# Recognition of a PC4 C-terminal domain protein by a nanobody

The target is a transcriptional coactivator p15 (PC4) C-terminal domain-containing protein from Eubacteriales, and the sequence used here may represent just one domain of it. The binding site spans a helix and neighbouring strands, with a hydrophobic patch bordered by charged side chains.

Target sequence: MADFKNKAAKMGGQSFVVDIKCKQNHTWQGNVTWVEQKKTLPFRSALELLKLMDSAMEAMAPEEEKPEDWQ

Starting nanobody (VHH): QVQLVESGGGSVQAGGSLRLSCAASGSTSSLKIVAWFRQAPGKGREGVAVIGDMSRVADAVKGRFTISQDNAKNTLYLQMNSLKPEDTAMYYCAASTSYNFWNALSDEGIYDYWGQGTQVTVSS

Modelled complex:
């Protein structure tokens, strides 16, 4: 059996561990750890959490492959 | 091609306040984050505060310093309250086209533009 399809399984994402520490019926607050970079930051809302994850993804994005001088 | 110019530094007694300003000019629409760094004599440069679509301050100044910006004036501010002698340093404004809050206070290498600095001296 040819095994030619098994070599392309390296595309990984970024991983986050979210430790949500809600107080009573408060909104989401806690700490988010970016696993690959071993960094932890606090967040005080669900929106902040999403912005932190977006910032991590944008920081890891490779440079755009289409040059901007193309129309 | 962004120029950053700091102002507002000076000497103050411990417990006092200062407000630093950083005026940005040139192609500022590409900037994603702007920050304040500081460097005490004989020490490395350290991040103090950063702002973009949210803000962070370093633990050492939390509760005492506030970063803000006025987009209409392209001006970044650092309000410094309850100043301590250990806050004595040259303060620098920096800006980046990179959207990276995770390394914003720890990695000065992500910043593309720097001001000349303004001296803050806090005496006891």
């Amino acid at each position: 059996m040819a095994d030619f399809k098994n070599k392309a399984a390296k595309m990984g994402g970024q991983s986050f561990v979210v430790d949500i520490k809600c107080k009573q019926n408060h909104t989401w607050q806690g700490n988010v750890t970016w696993v690959e970079q071993k960094k932890t930051l606090p967040f005080r809302s669900a929106l902040e959490l999403l912005k932190l994850m977006d910032s991590a993804m944008e920081a890891m994005a490779p440079e755009e492959e289409k040059p901007e001088d193309w129309q | 091609q962004v120029q950053l110019v700091e102002s507002g530094g000076g000497s103050v007694q411990a417990g006092g306040s200062l407000r630093l300003s950083c005026a940005a000019s040139g192609s500022t629409s590409s900037l994603k984050i702007v920050a304040w760094f500081r460097q005490a004599p004989g020490k490395g440069r350290e991040g103090v505060a950063v702002i973009g679509d949210m803000s962070r301050v370093a633990d050492a100044v939390k509760g005492r310093f506030t970063i803000s910006q006025d987009n209409a004036k392209n001006t970044l501010y650092l309000q410094m309250n309850s100043l301590k002698p250990e806050d004595t340093a040259m303060y620098y404004c920096a800006a980046s086209t990179s959207y990276n809050f995770w390394n914003a206070l720890s990695d000065e290498g992500i910043y593309d533009y720097w001001g000349q600095g303004t001296q803050v001296t806090v005496s006891s």

In the starting complex, the binder's CDR2 meets target Leu41, Lys51 and Leu52. Its CDR3 lies against the target helix from Leu52 to Ala59 and reaches the strands around Trp34 and Lys39. Residues are numbered sequentially along each chain, not by an antibody convention.

All structures and binding effects described here are computed predictions, not laboratory measurements. Each variant is made from, and compared with, the template, meaning the best design so far.

## 1. M54L

The M54L variant is predicted to bind about as tightly as the starting design. Binder Met54, in CDR2, rests against target Lys51 and Leu52. Leucine keeps these contacts and also reaches target Glu48, to no evident advantage. Either hydrophobic side chain appears to suit this part of the helix, and the template keeps methionine.

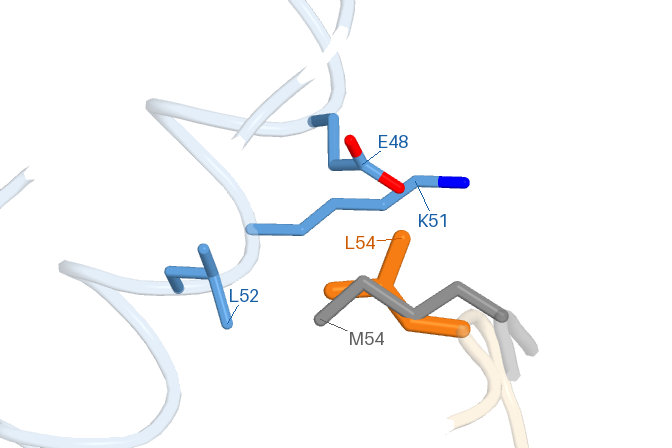
The M54L substitution, with the old side chain in gray, the new one in orange and target Glu48, Lys51 and Leu52 in blue. In every panel, a dashed line is a polar contact in that particular model; the discussion ignores those that don't recur across predictions.

## 2. Y99N/W102I

With Y99N/W102I in CDR3, the nanobody is predicted to bind far more weakly. In the template, binder Tyr99 lies against target Ser55 and Glu58, and its backbone hydrogen bonds to that serine. Binder Trp102 sits among target Phe16, Val32, Trp34, Lys39, Thr40, Leu41, Leu52, Ser55 and Ala56, and hydrogen bonds to the Leu52 backbone. The variant cannot be placed reliably on the target, and this pair alone cannot show which substitution is responsible. Neither is kept.

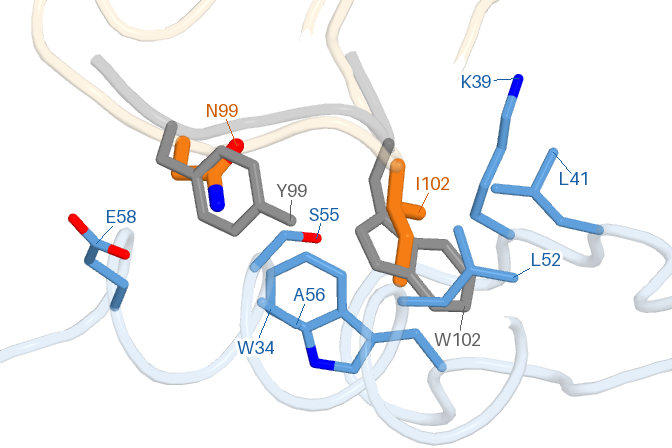
Y99N/W102I beside target Trp34, Leu41, Leu52, Ser55 and Glu58.

## 3. W102Y

W102Y on its own also gives a variant predicted to bind far more weakly. No dependable binding geometry replaces the tryptophan's contacts across strands and helix. Tyrosine is aromatic and can donate a hydrogen bond, but its ring is smaller and its donor lies elsewhere. The site probably depends on the shape of the indole, which stays in the template.

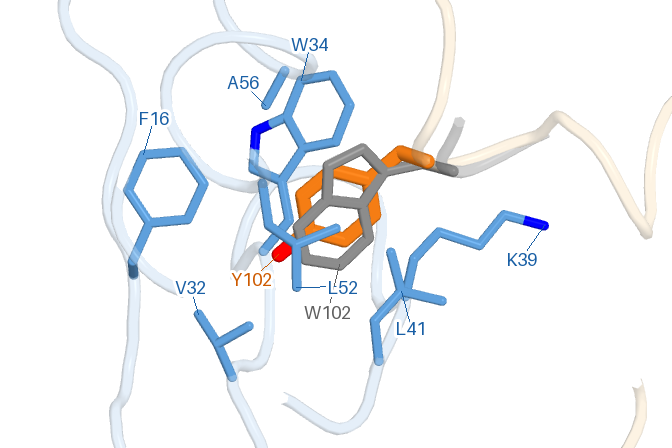
W102Y among target Phe16, Val32, Trp34, Leu41 and Leu52.

## 4. Y99Q

Predicted binding is essentially unchanged by Y99Q. Glutamine preserves the backbone hydrogen bond to target Ser55 but gives up the tyrosine's packing against target Ser55 and Glu58. That packing therefore seems to contribute little, while the main-chain bond needs no aromatic ring. With nothing gained, the template stands.

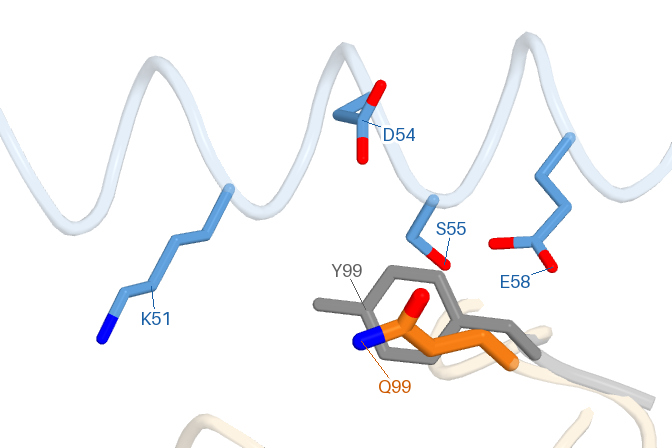
Y99Q facing target Lys51, Asp54, Ser55 and Glu58.

## 5. W102F

The W102F variant is predicted to bind more weakly and is set aside. Phenylalanine offers less surface than tryptophan and has no side-chain donor for the backbone of target Leu52. The penalty is smaller than with tyrosine, perhaps because there is no hydroxyl to accommodate in nonpolar surroundings, but the modelled complex is too uncertain to confirm this.

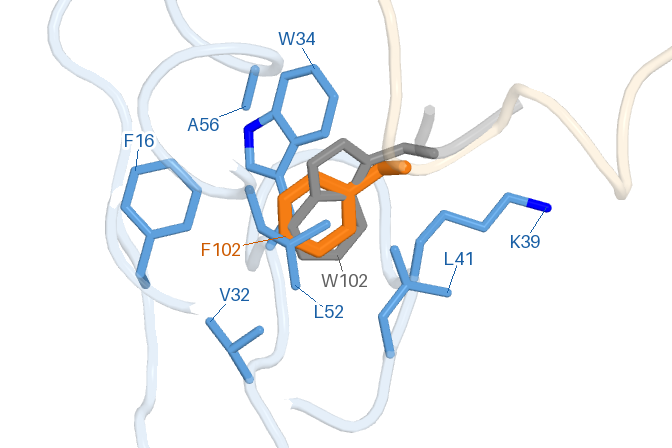
W102F with target Phe16, Val32, Trp34, Leu52 and Ala56.

## 6. Y99R

Y99R yields a nanobody that is predicted to bind more tightly. Arginine retains both the packing and the backbone hydrogen bond with target Ser55, and it forms salt bridges to target Asp54 and Glu58. These acids lie about one helical turn apart, where a long, positively charged side chain can reach across them.

Since neutral glutamine brings no benefit, charge complementarity is the likely source of the gain. Binder Trp102 loses its contact with target Phe16 in this model, evidently without cancelling the advantage. The variant becomes the template.

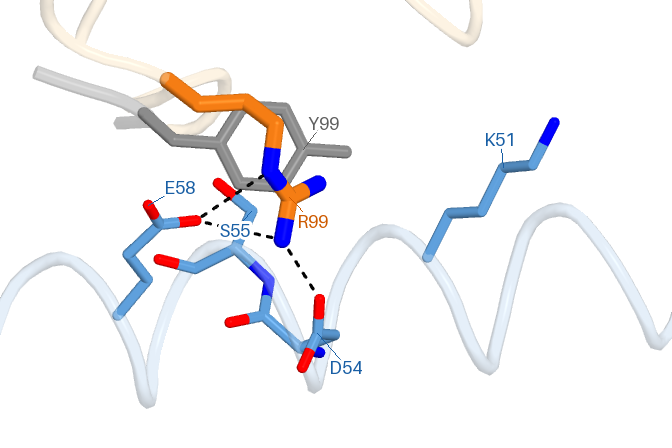
Y99R alongside target Lys51, Asp54, Ser55 and Glu58.

## 7. N103D/E108P

The double variant N103D/E108P is predicted to bind more tightly than the template. Binder Asn103 hydrogen bonds to target Lys39, and the similarly sized aspartate turns this into a salt bridge. Binder position 108 has no persistent contact with the target as either glutamate or proline, although proline could stiffen CDR3. The salt bridge is the visible change, but the gain cannot be assigned to either substitution alone. Both are carried forward.

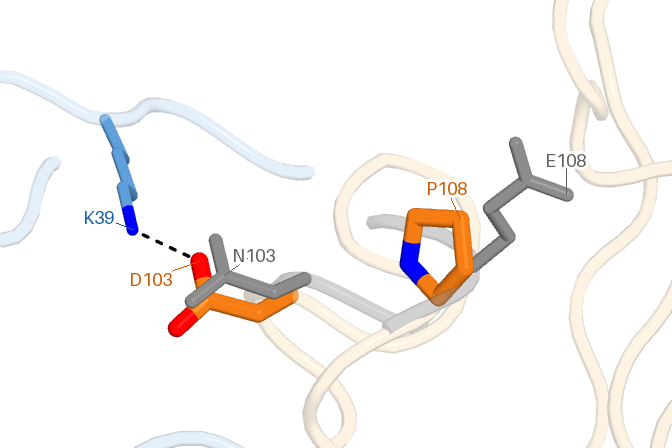
N103D/E108P shown with target Lys39.

## 8. S55W

With S55W in CDR2, the design is predicted to bind more tightly. The binder's Ser55, distinct from the target serine of the same number, only grazes Arg44 in a target loop. Tryptophan lies against this arginine, and a backbone hydrogen bond forms between the residues. A broad, electron-rich ring is a good partner for arginine, and it may also steady the backbone in a bonding position. Trp55 joins the template.

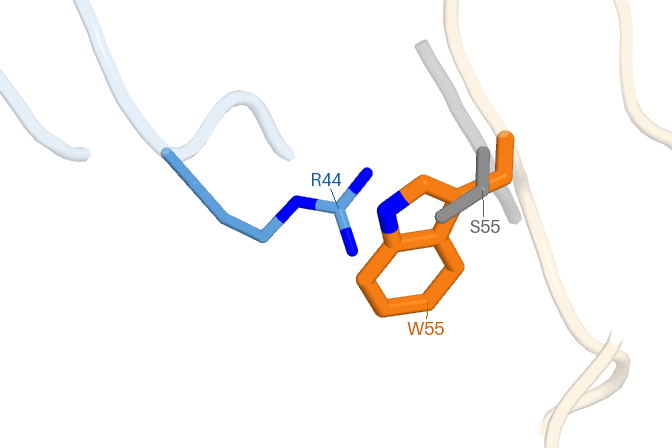
S55W next to target Arg44.

## 9. W102I

Introduced alone into this template, W102I gives a variant predicted to bind far more weakly. The template's Trp102 has all its original contacts, again including target Phe16, whereas the isoleucine variant finds no well-defined position on the target. Hydrophobicity alone seems insufficient, as a short, branched side chain can neither span the same surface nor supply the hydrogen bond. Tryptophan is retained.

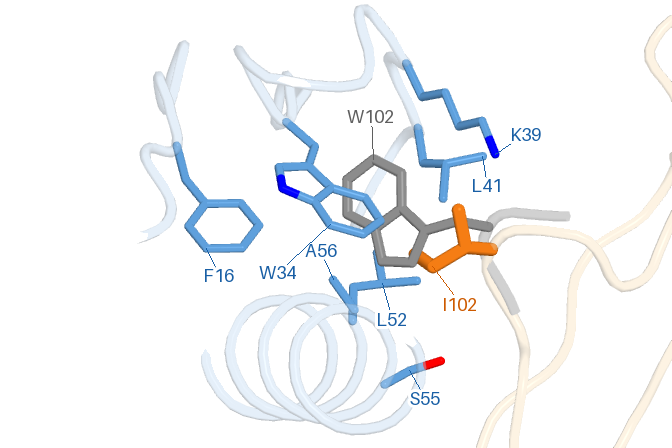
W102I amid target Phe16, Trp34, Leu41, Leu52 and Ala56.

## 10. W102V

The W102V variant is likewise predicted to bind much more weakly. Valine still touches target Trp34, Lys39, Leu41 and Ala56, but it loses target Phe16, Val32, Thr40, Leu52 and Ser55, along with the hydrogen bond to the Leu52 backbone. The small side chain apparently covers only part of the patch between strands and helix. The substitution is discarded.

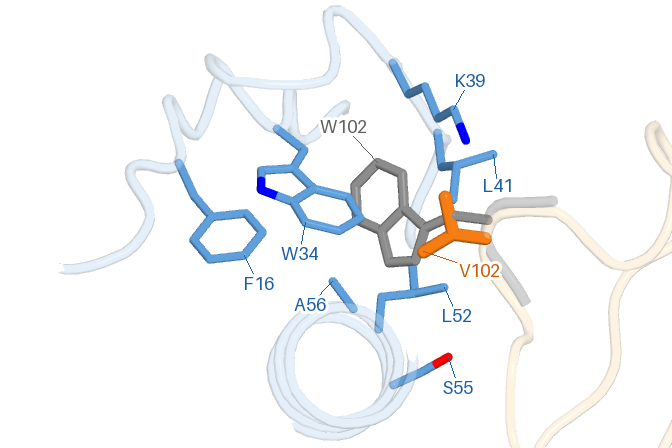
W102V with target Trp34, Lys39, Leu41, Leu52 and Ala56.

## 11. R56K

R56K leads to a nanobody predicted to bind more weakly. Binder Arg56, in CDR2, leans on target Leu41, while lysine makes no lasting contact with the target. Both side chains are positive, which suggests that arginine serves here through its reach and packing surface. A substitution that conserves charge need not conserve the useful interaction, and Arg56 stays.

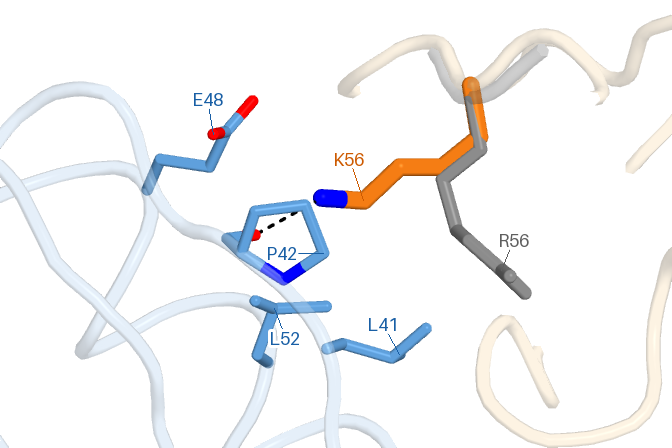
R56K near target Leu41, Pro42, Glu48 and Leu52.

## 12. D53W/R56K

Carrying D53W/R56K, the design is predicted to bind far more weakly. Binder Asp53 normally sits against target Lys51 and makes a backbone hydrogen bond to it, but the variant has no trustworthy bound arrangement. The loss exceeds that of R56K alone, so D53W probably adds a penalty of its own, perhaps by crowding CDR2 against the helix. The template is unchanged.

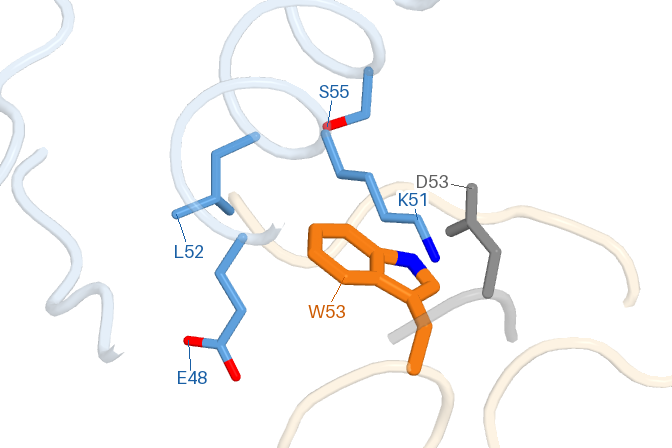
D53W beside target Glu48, Lys51, Leu52 and Ser55.

## 13. S29R/R56W

The S29R/R56W variant is predicted to bind much more weakly and is not kept. Binder position 29, in CDR1, forms no stable contact before or after substitution. Trp56 maintains the contact with target Leu41 and adds target Leu52, but other interactions suffer. Binder Asp53 loses its backbone hydrogen bond to target Lys51, and binder Arg99 loses both its hydrogen bond to that lysine's backbone and its packing against target Ser55.

The bulky ring may shift the binder along the helix, although an effect of S29R cannot be excluded.

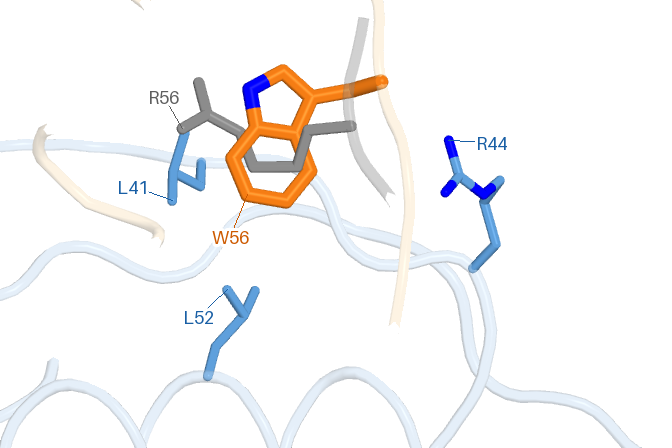
R56W with target Leu41, Arg44 and Leu52.

## 14. W102D

With W102D, the nanobody is predicted to bind far more weakly. No reliable complex emerges, so the explanation rests on general chemistry. Aspartate removes the indole's packing surface and its donor to the backbone of target Leu52, and it would bring a charge into a largely nonpolar patch, where shedding water is costly. The template keeps Trp102.

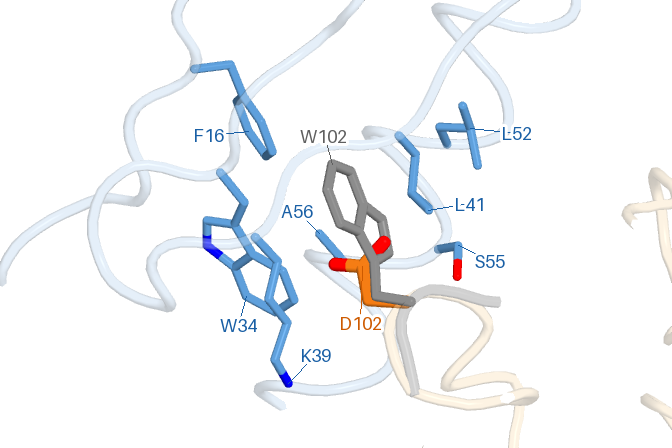
W102D laid onto the template's pose, with target Phe16, Trp34, Leu41 and Leu52.

## 15. D53N/F101P

D53N/F101P produces a variant predicted to bind much more weakly. Binder Asn53 reproduces the aspartate's contacts with target Lys51. Binder Pro101 touches target Leu52 and Ser55 but lacks the backbone hydrogen bond that Phe101 makes to that serine. Nearby, binder Arg99 loses its salt bridge to target Asp54 and its hydrogen bonds with target Lys51 and Ser55. A new hydrogen bond from binder Trp102 to target Ser55 does not compensate.

Proline has no backbone NH and restricts loop shape, making it the likelier cause, though it is not tested alone. Both substitutions are dropped.

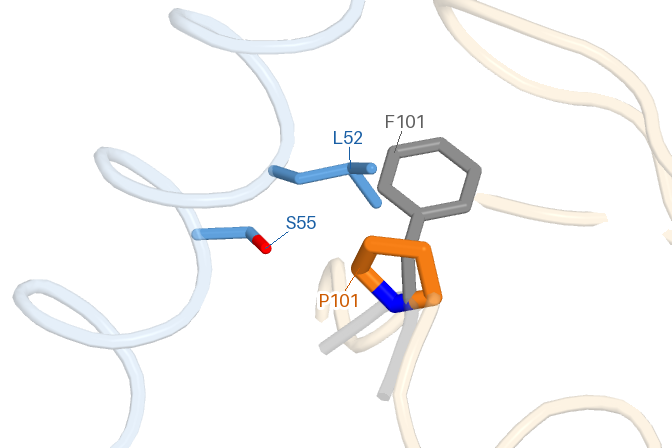
F101P against target Leu52 and Ser55.

## 16. N100Q/W102I

The N100Q/W102I variant is predicted to bind far more weakly, leaving the template as it is. Binder Asn100 ordinarily touches target Ala59, but the variant's placement is too doubtful to show what glutamine does. Because W102I alone causes a large loss, this result says little about the preferences of position 100.

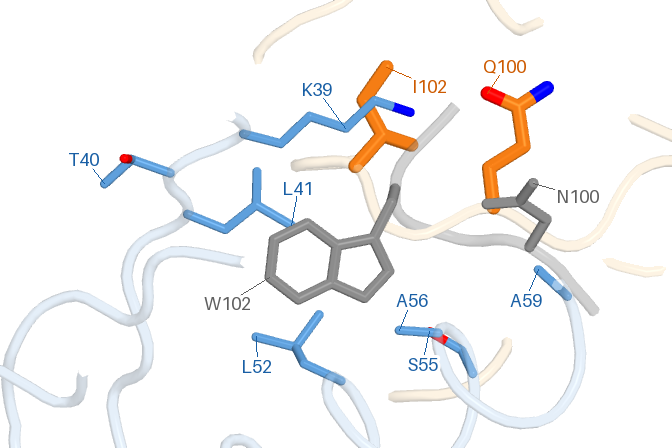
N100Q/W102I with target Lys39, Leu41, Leu52, Ala56 and Ala59.

## 17. D103R

D103R leaves predicted binding about the same. The salt bridge from binder Asp103 to target Lys39 disappears, and a positive charge now sits close to the lysine. These contacts would suggest a penalty and do not explain the result. Flexible side chains and screening by water may soften the repulsion. The outcome also cautions against crediting the salt bridge for the gain from N103D/E108P. Asp103 remains in the template.

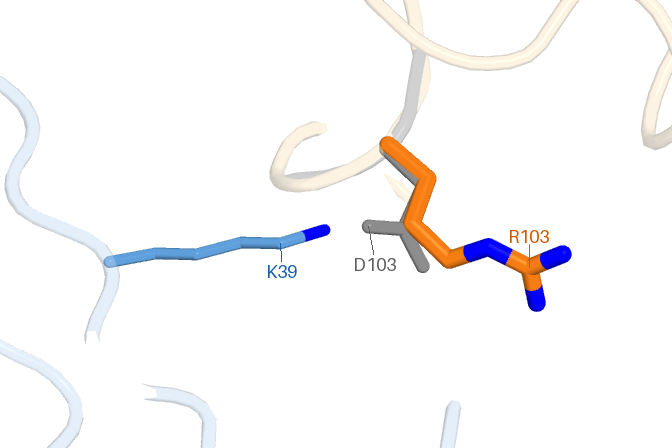
D103R next to target Lys39.

## 18. R56L

The R56L variant is predicted to bind about as tightly as the template. Leucine preserves the arginine's contact with target Leu41 and also touches target Pro42. Taken with the loss from R56K, this suggests that packing at binder position 56 matters more than positive charge. There is no clear gain, so arginine is kept.

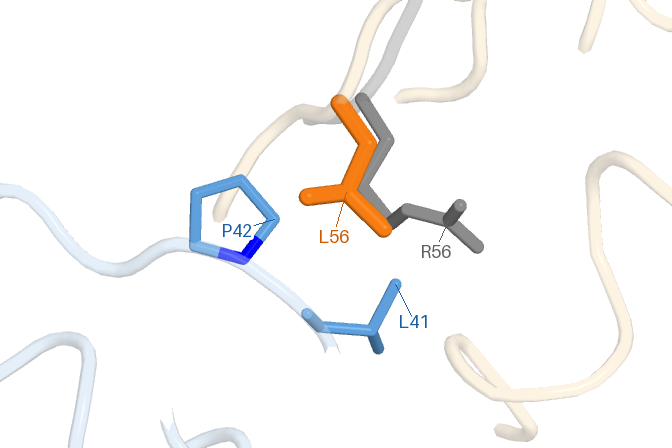
R56L beside target Leu41 and Pro42.

## The resulting design

The best design combines S55W/Y99R/N103D/E108P. It is predicted to bind far more tightly than the starting nanobody, with moderate confidence in the modelled interface.

Final sequence: QVQLVESGGGSVQAGGSLRLSCAASGSTSSLKIVAWFRQAPGKGREGVAVIGDMWRVADAVKGRFTISQDNAKNTLYLQMNSLKPEDTAMYYCAASTSRNFWDALSDPGIYDYWGQGTQVTVSS

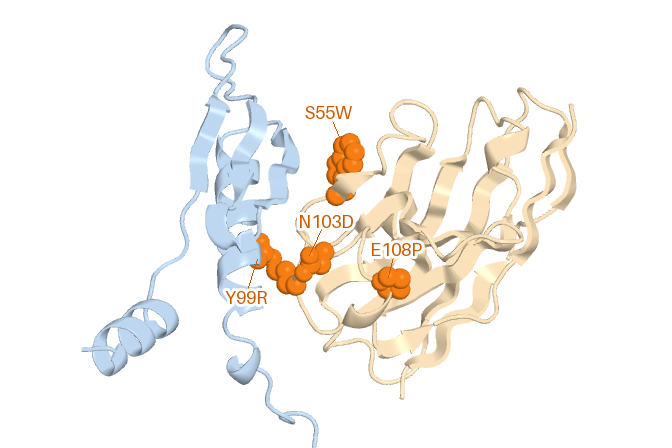
The whole final complex, with the target in pale blue, the binder in pale orange and the side chains that differ from the start as orange spheres.

## What this target wants from a binder

Above all, the predictions favor tryptophan at binder position 102, where it spans the hydrophobic patch and hydrogen bonds to the backbone of target Leu52. They also favor arginine at binder position 99, opposite target Asp54 and Glu58, and tryptophan at binder position 55, against target Arg44. Binder position 56 appears to need a side chain that rests on target Leu41 without disturbing its neighbours, as arginine and leucine do.

Other binder positions are more permissive. Methionine and leucine serve about equally at 54. Asp103 and Pro108 are favored as a pair, although the negative charge at 103 seems dispensable.

The predictions argue against smaller aromatic, aliphatic or acidic replacements for binder Trp102, and against lysine at 56. On the less direct evidence of paired substitutions, they also disfavor tryptophan at 53 or 56 and proline at 101. The favored designs all preserve the backbone hydrogen bonds that link binder positions 53, 99 and 101 to Lys51 and Ser55 of the target helix.